Nanobody edits at the surface of a thermonuclease family protein

A valine on a β-strand of the target, a thermonuclease family protein from the Brucella/Ochrobactrum group, lay where the binding loops (CDRs) of the starting nanobody converged. All structures were predicted, and all outcomes were computed from them rather than measured.

Target sequence: MRETPSSSSFYAPSDAKTVTKPAKPSGSIAGRASVIDADTIEIHGQRIRIWGIDAPEGAQTCKDASGSEYRCGQIGSMKFASYLDEAQPIICAQRDVDRYSRIVASCVNTIGQDLATWLVRNGHALDWPMYSKGAYSRAQSEAKNRKAGIWQGTFVEPWEWRKLRKGAM

Starting nanobody: EVQLVESGGGLVQPGGSLRLSCAASGFTFDEYLMSWVRQAPGKGLEWIGRIYPDGLTLYNPSLQSLVTISRDNSKNTLYLQMNSLRAEDTATYYCARDSLLGGRLSYWGQGTTVTVSS

Folding the sequences together gives this model.
Amino acid sequence: MRETPSSSSFYAPSDAKTVTKPAKPSGSIAGRASVIDADTIEIHGQRIRIWGIDAPEGAQTCKDASGSEYRCGQIGSMKFASYLDEAQPIICAQRDVDRYSRIVASCVNTIGQDLATWLVRNGHALDWPMYSKGAYSRAQSEAKNRKAGIWQGTFVEPWEWRKLRKGAM
Amino acid sequence: EVQLVESGGGLVQPGGSLRLSCAASGFTFDEYLMSWVRQAPGKGLEWIGRIYPDGLTLYNPSLQSLVTISRDNSKNTLYLQMNSLRAEDTATYYCARDSLLGGRLSYWGQGTTVTVSS
Repeated sequence: MRETPSSSSFYAPSDAKTVTKPAKPSGSIAGRASVIDADTIEIHGQRIRIWGIDAPEGAQTCKDASGSEYRCGQIGSMKFASYLDEAQPIICAQRDVDRYSRIVASCVNTIGQDLATWLVRNGHALDWPMYSKGAYSRAQSEAKNRKAGIWQGTFVEPWEWRKLRKGAM
Repeated sequence: EVQLVESGGGLVQPGGSLRLSCAASGFTFDEYLMSWVRQAPGKGLEWIGRIYPDGLTLYNPSLQSLVTISRDNSKNTLYLQMNSLRAEDTATYYCARDSLLGGRLSYWGQGTTVTVSS
């Protein structure tokens, strides 16, 4: 235990139902998470879309600093999986259900770190202002300034990339 | 070194309002879930609520109508707004880094005392 001598351990009260203990699917979901892609995880067979961000699609490529193409969607997912493995299990607080019946949620790891913030700060996902109202704009600016992840070069935003693929019918 | 310093406590009349602040340093504040807790004299710790970096809040249902938690990630500051205060809200108020898993609050401050009295 890494608790400081200046404070007592304290467990959240039982009436804090949405966030304190793992439960069957309801308003809060907890467990060991696997990565589907850099904005989607799965816990106990339930797919969870991470709220307020959008990551490059698995087939999506980006350009690195030299202009060379790389699979930024796949790389982001691999980096995310490694990150999750350092601090399992994951707990998610449901915010919504999307049109595909996926739970849309804010998620933290075992030490209280926010998954969406980590993804954006490391350049594996973008703040999606339509949904987040800019909640991750500071983390994104930091990623851009450090040229982290996809900010090392150029890329098409994932929401625009999806439109381009649809329009190529 | 992780430091959390609460301020804004004091004497307030019943029905009054008060805003508490928690200044954070020594860690990347906008990456962490944060909580407020309180301890009334002679009582155990009572969890007030928690706030995600993205602004999502979850409250103790018994206190939800009395409190609002907010944060300013650019200033590394956590806030607790309390309204319609009653004598039973007299307590020492603490902020803490929260960890949902294991149920532990780690790294918390010395507290700030609120006294609600005529």

Numbering is sequential along each chain and follows no antibody scheme. Initially, binder Leu33, Tyr52 and Leu100 surrounded that valine, Val108, while binder Asp30 and Glu31 paired with target Arg121, and binder Asp54 with target Arg95. Each variant was made from, and compared with, the best nanobody so far, termed the incumbent.

R50Q/L100F was predicted to be helpful and became the incumbent. In CDR2, Arg50 had lacked a steady partner, whereas Gln50 hydrogen-bonded to target Lys21. In CDR3, Leu100 had rested on target Ile91 and Val108, while Phe100 lay against Lys21 in a shifted pose. Removing a positive charge near that lysine may have helped, although the edits were not tested separately.

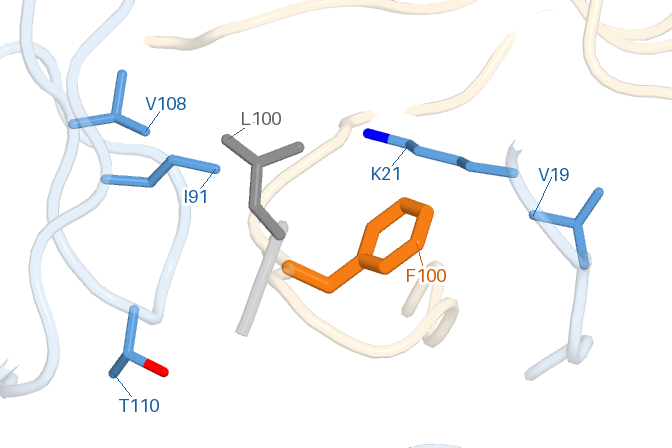
L100F is shown with the old side chain in gray, the new in orange, and target residues including Lys21, Ile91 and Val108 in blue. These views use one predicted model apiece and draw its polar contacts as dashes; a bond that most other predictions lack is treated as absent in the text.

D98N/L105F was expected to reduce affinity and was discarded. Binder Asp98 had formed a salt bridge with target Lys21, and binder Leu105 had touched target Lys17 and Val19. In a different pose, their replacements only grazed target Gly112 and Ile111, respectively. Neutralizing the aspartate plausibly removed an anchor for CDR3.

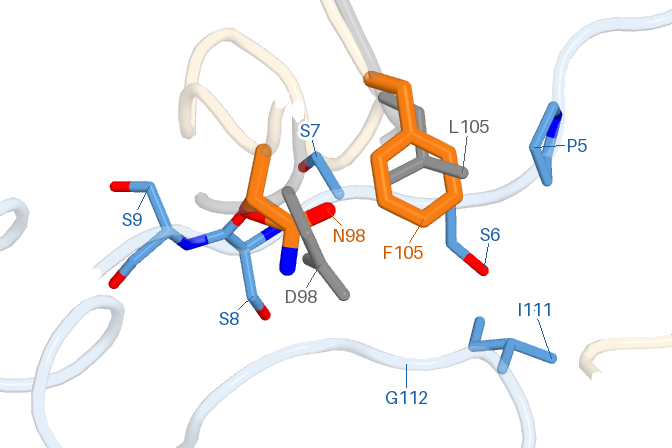
D98N/L105F appears with target Pro5 to Ser9, Ile111 and Gly112, the old binder overlaid on the new pose.

The CDR3 pair G102K/R104K was predicted to be harmful and was dropped. Position 102 had no stable contact before or after. Arg104 had brushed target Lys17, but the nanobody docked differently and placed Lys104 against target Arg121, a probably unfavorable meeting of positive charges.

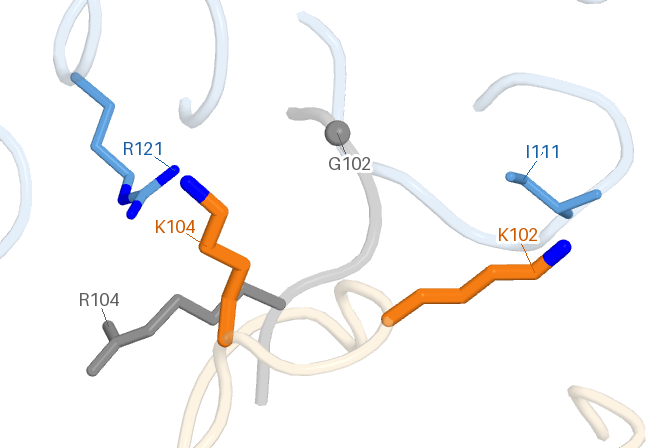
G102K/R104K appears with target Ile111 and Arg121, the old binder overlaid on the new pose.

For Y32T/D54V, a large loss of affinity was expected, and the incumbent stood. In CDR1, Tyr32 had covered target Gly112 and Gln113 and hydrogen-bonded to the latter, whereas the shorter Thr32 scarcely reached Gly112. In CDR2, Val54 still lay against target Trp51 and Tyr136 but lacked the aspartate's salt bridge to Arg95 and hydrogen bonds to Ser106 and Tyr136. Either edit could have been costly.

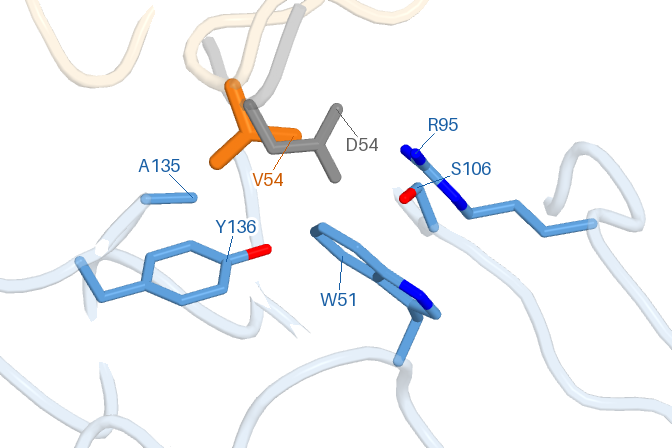
D54V is shown among target Trp51, Arg95, Ser106 and Tyr136.

Y32F/L56Y was expected to enhance affinity and was carried forward. Phe32 gave up the hydrogen bond to target Gln113 but extended its packing to Ile111. In CDR2, Tyr56 kept the leucine's contact with target Arg95 and added a hydrogen bond to the backbone of target Gln94. These gains apparently outweighed the losses, which in the shifted pose included the hydrogen bonds from binder Asp54 to target Ser106 and Tyr136.

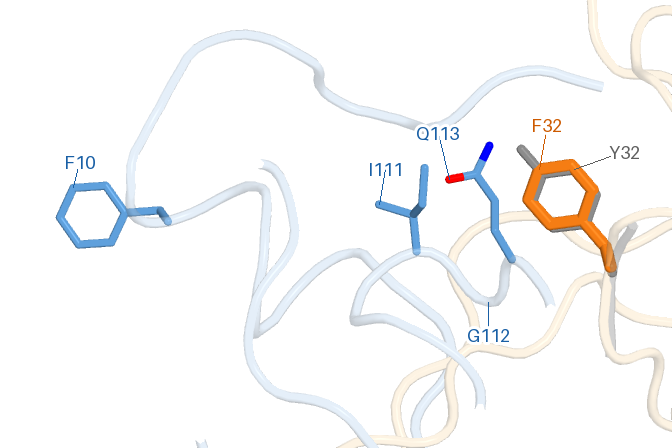
Y32F is shown with target Phe10, Ile111, Gly112 and Gln113.

Q50R/T57V was predicted to be very harmful and was rejected. Gln50 no longer had a steady partner, but restoring arginine put a positive charge close to target Lys21. Position 57 made no lasting contact in either form. The pose moved, and binder Phe32, Ser99 and Leu101 lost packing on target Ile111, Thr110 and Ile91, respectively. Repulsion by Lys21 would fit both this result and the earlier gain with R50Q/L100F.

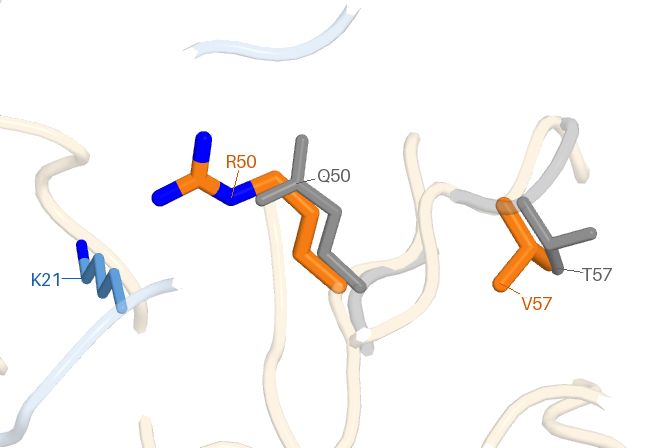
Q50R/T57V is shown with target Lys21.

S99M/S106Y was predicted to be harmless but offered no advantage, so it was not kept. Binder Ser99 had hydrogen-bonded to the backbone of target Thr110, whereas Met99 spread across target Ile91 and Val108 to Thr110. The binder's new Tyr106 only skimmed target Ala16, where serine had made no steady contact. Added packing may have balanced the lost hydrogen bond.

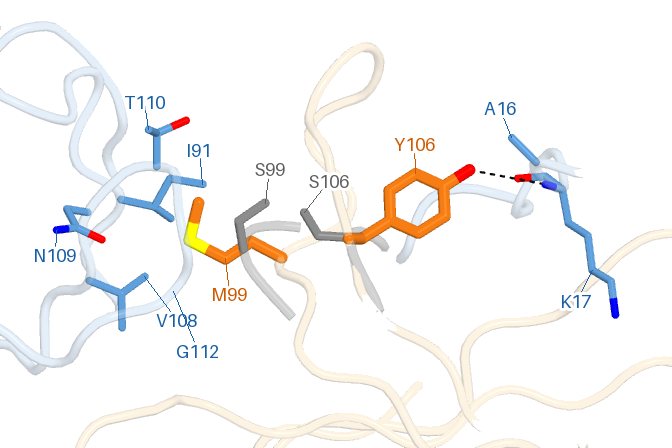
S99M/S106Y is shown with target Ala16, Ile91 and Val108 to Thr110.

Reduced affinity was expected for D30E/Y52H/G103V, which was set aside. Glu30 kept the salt bridge to target Arg121 and added one to Arg138, still near the like charge of Glu142. Val103 gained a backbone hydrogen bond to target Val19 that glycine had lacked. However, Tyr52 had covered target Ala93, Ser106 and Val108, and the smaller, more polar His52 retained only Ser106. The lost hydrophobic packing probably outweighed the polar gains.

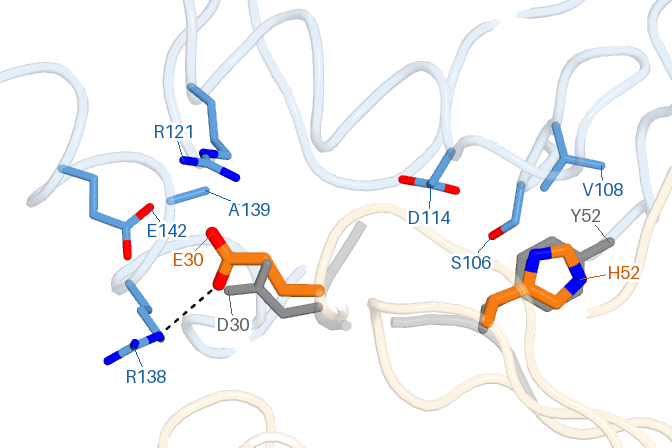
D30E/Y52H is shown with target Ser106, Val108, Arg121, Arg138 and Glu142.

Y52W/Y56L/F100G left predicted affinity about unchanged, and the incumbent remained. Trp52 kept target Ala93 and Ser106 but lost Val108, Leu56 lost the bond to target Gln94, and Gly100 barely reached target Lys21, on which phenylalanine had rested. Binder Asp54 regained its hydrogen bonds to target Ser106 and Tyr136, perhaps compensating. A ring at position 100 seemed dispensable in this setting.

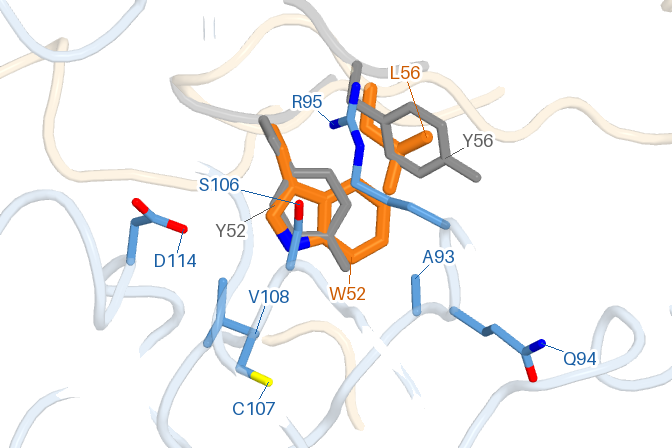
Y52W/Y56L is shown with target Ala93 to Arg95 and Ser106 to Val108.

Y52L/D54W was expected to reduce affinity sharply and was not retained. Of the tyrosine's target partners, Leu52 kept only Val108. Trp54 abandoned the aspartate's site at target Trp51, Arg95 and Tyr136 and lay over Ser106 to Val108 and Asp114 instead. Binder Tyr56 also lost its packing on Arg95. The bulky indole may have fitted poorly, while leucine covered less of the strands than a ring had.

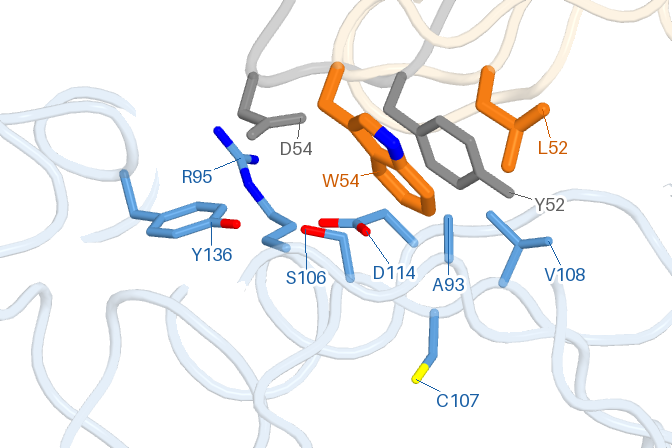
Y52L/D54W is shown with target Arg95, Ser106, Val108, Asp114 and Tyr136.

Y52F/D54S/G102P was predicted to be helpful and replaced the incumbent. Phe52 preserved the tyrosine's contacts and added target Cys107. Ser54 exchanged the salt bridge to target Arg95 for a hydrogen bond and stayed against Tyr136, suggesting that a small polar group sufficed. Pro102, like glycine, had no steady partner, but in the shifted pose binder Phe100 gained packing on target Val108 and Thr110 and a backbone hydrogen bond with the latter. Proline may have shaped CDR3, though no edit could be credited alone.

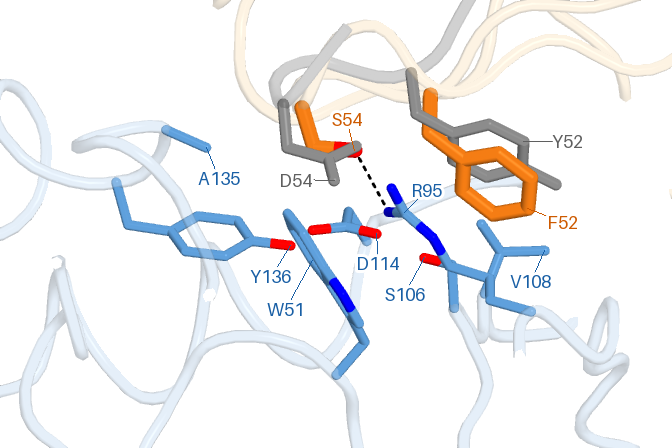
Y52F/D54S is shown with target Trp51, Arg95, Ser106, Val108 and Tyr136.

With F52Y/S99E, affinity was expected to fall, and neither edit was kept. Tyr52 lost the contact with target Cys107. Ser99 had hydrogen-bonded through its backbone to target Lys21, whereas Glu99 lay against target Ile111, and binder Phe100 slipped off target Val108 and Gly112. A carboxylate beside a nonpolar side chain may have contributed to the decline.

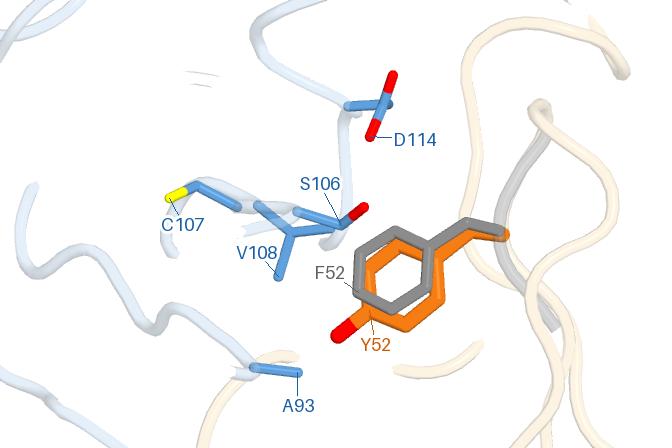
F52Y is shown with target Ala93, Ser106 to Val108 and Asp114.

F52V/F100D was predicted to be severely harmful and was discarded. It removed the Phe52 ring from the target's strands and the Phe100 ring from a patch including target Lys21, Ile91, Val108 and Thr110. The variant could not be placed reliably, so lost hydrophobic coverage was only an inference from the old contacts.

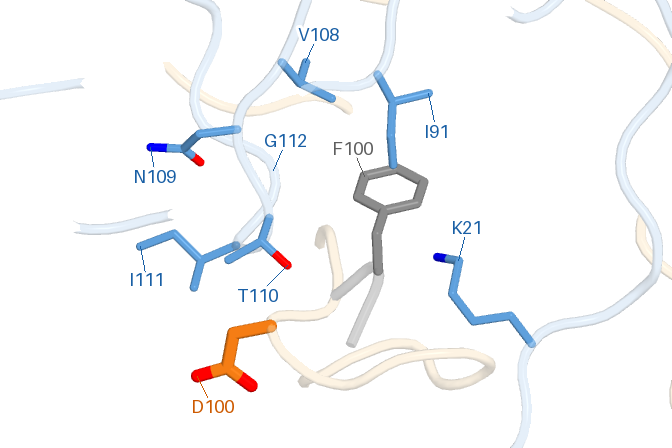
F100D is overlaid on the earlier design's pose, with target Lys21, Ile91 and Val108 to Gly112.

L101S/R104I was predicted to be harmless, with no clear gain, and the incumbent stayed. Ser101 kept the leucine's contact with target Thr110 and added a hydrogen bond to it. Ile104 leaned on target Ile111, whereas arginine had only brushed target Val19. Loss of the salt bridge between binder Asp98 and target Lys21 may have offset these additions.

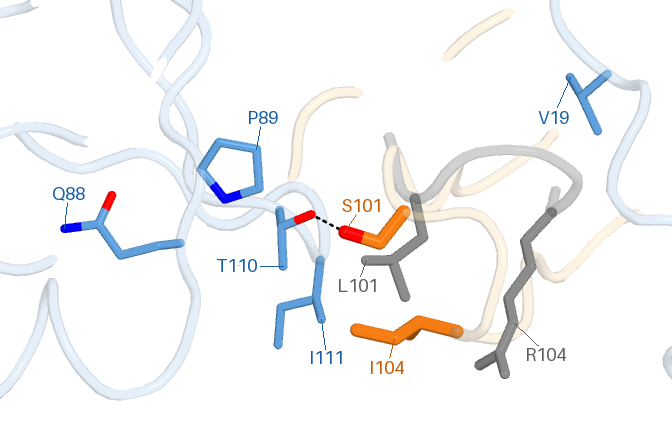
L101S/R104I is shown with target Val19, Thr110 and Ile111.

F100E/R104Y was expected to reduce affinity greatly and was rejected. No reliable pose emerged, leaving the new contacts unknown. Phe100 had been well embedded in the interface and Arg104 peripheral, so the glutamate was the likelier cause. Because glycine had been tolerated at position 100 in an earlier setting, negative charge near target Ile91 and Val108 may have mattered beyond loss of the ring.

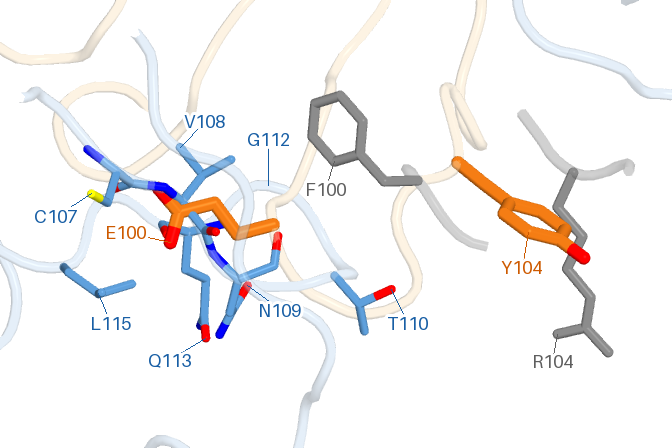
F100E/R104Y is overlaid on the earlier design's pose, with target Cys107 to Thr110, Gly112 and Gln113.

D30E/F52M was predicted to be harmful and was not adopted. Glu30 kept the salt bridges that Asp30 by then made with target Arg121 and Arg138, but approached the like charge of target Glu142. Met52 held target Ser106 and Val108 and reached Asp114, while losing Ala93 and Cys107. Repulsion, the exchange of a flat ring for a flexible chain, or both could explain the result.

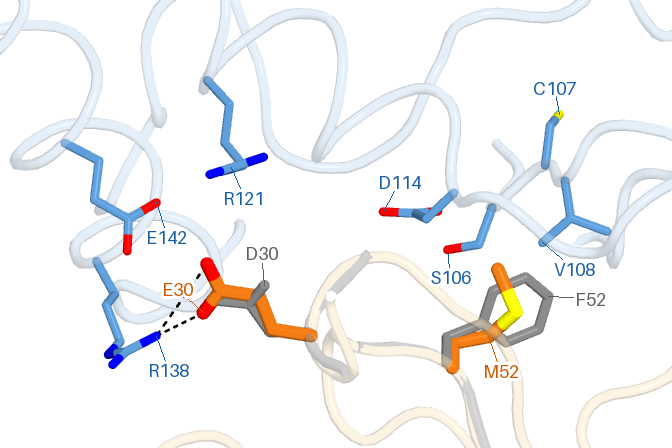
D30E/F52M is shown with target Ser106 to Val108, Asp114, Arg121, Arg138 and Glu142.

The best design overall carried Y32F/R50Q/Y52F/D54S/L56Y/L100F/G102P. It was predicted to bind far better than the starting nanobody, and its interface was modelled with confidence.

Final nanobody: EVQLVESGGGLVQPGGSLRLSCAASGFTFDEFLMSWVRQAPGKGLEWIGQIFPSGYTLYNPSLQSLVTISRDNSKNTLYLQMNSLRAEDTATYYCARDSFLPGRLSYWGQGTTVTVSS

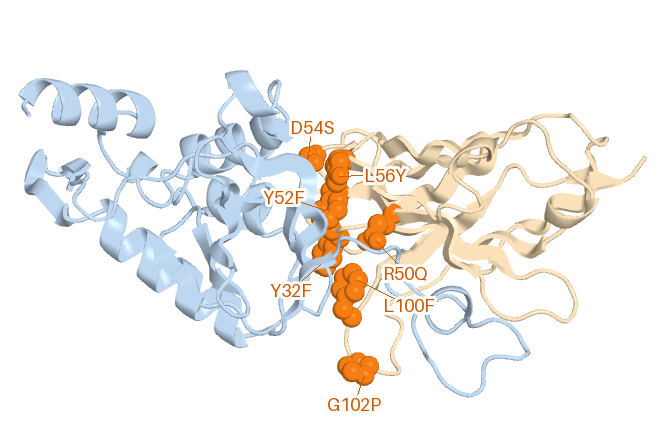
The final complex is shown with the target in pale blue, the binder in pale orange, and side chains that differ from the start as orange spheres.

The predictions favored hydrophobic coverage around target Val108, bordered by polar contacts, although edits always came in groups and each preference is an inference. On the binder, coverage came from Leu33, an aromatic ring at position 52, preferably phenylalanine, and Phe100, with Phe32 over target Gly112 and Gln113. Beside target Arg95, the favored binder residues were a small polar side chain at 54 and a tyrosine at 56 that reached the target backbone. Binder Asp30, Glu31 and Asp98 supplied acidic partners for target Arg138, Arg121 and Lys21. The predictions argued against arginine at binder position 50, threonine at 32, histidine or a nonaromatic residue at 52, valine or tryptophan at 54, a longer acid at 30, loss of the charge at 98, and an acid at 99 or, especially, 100.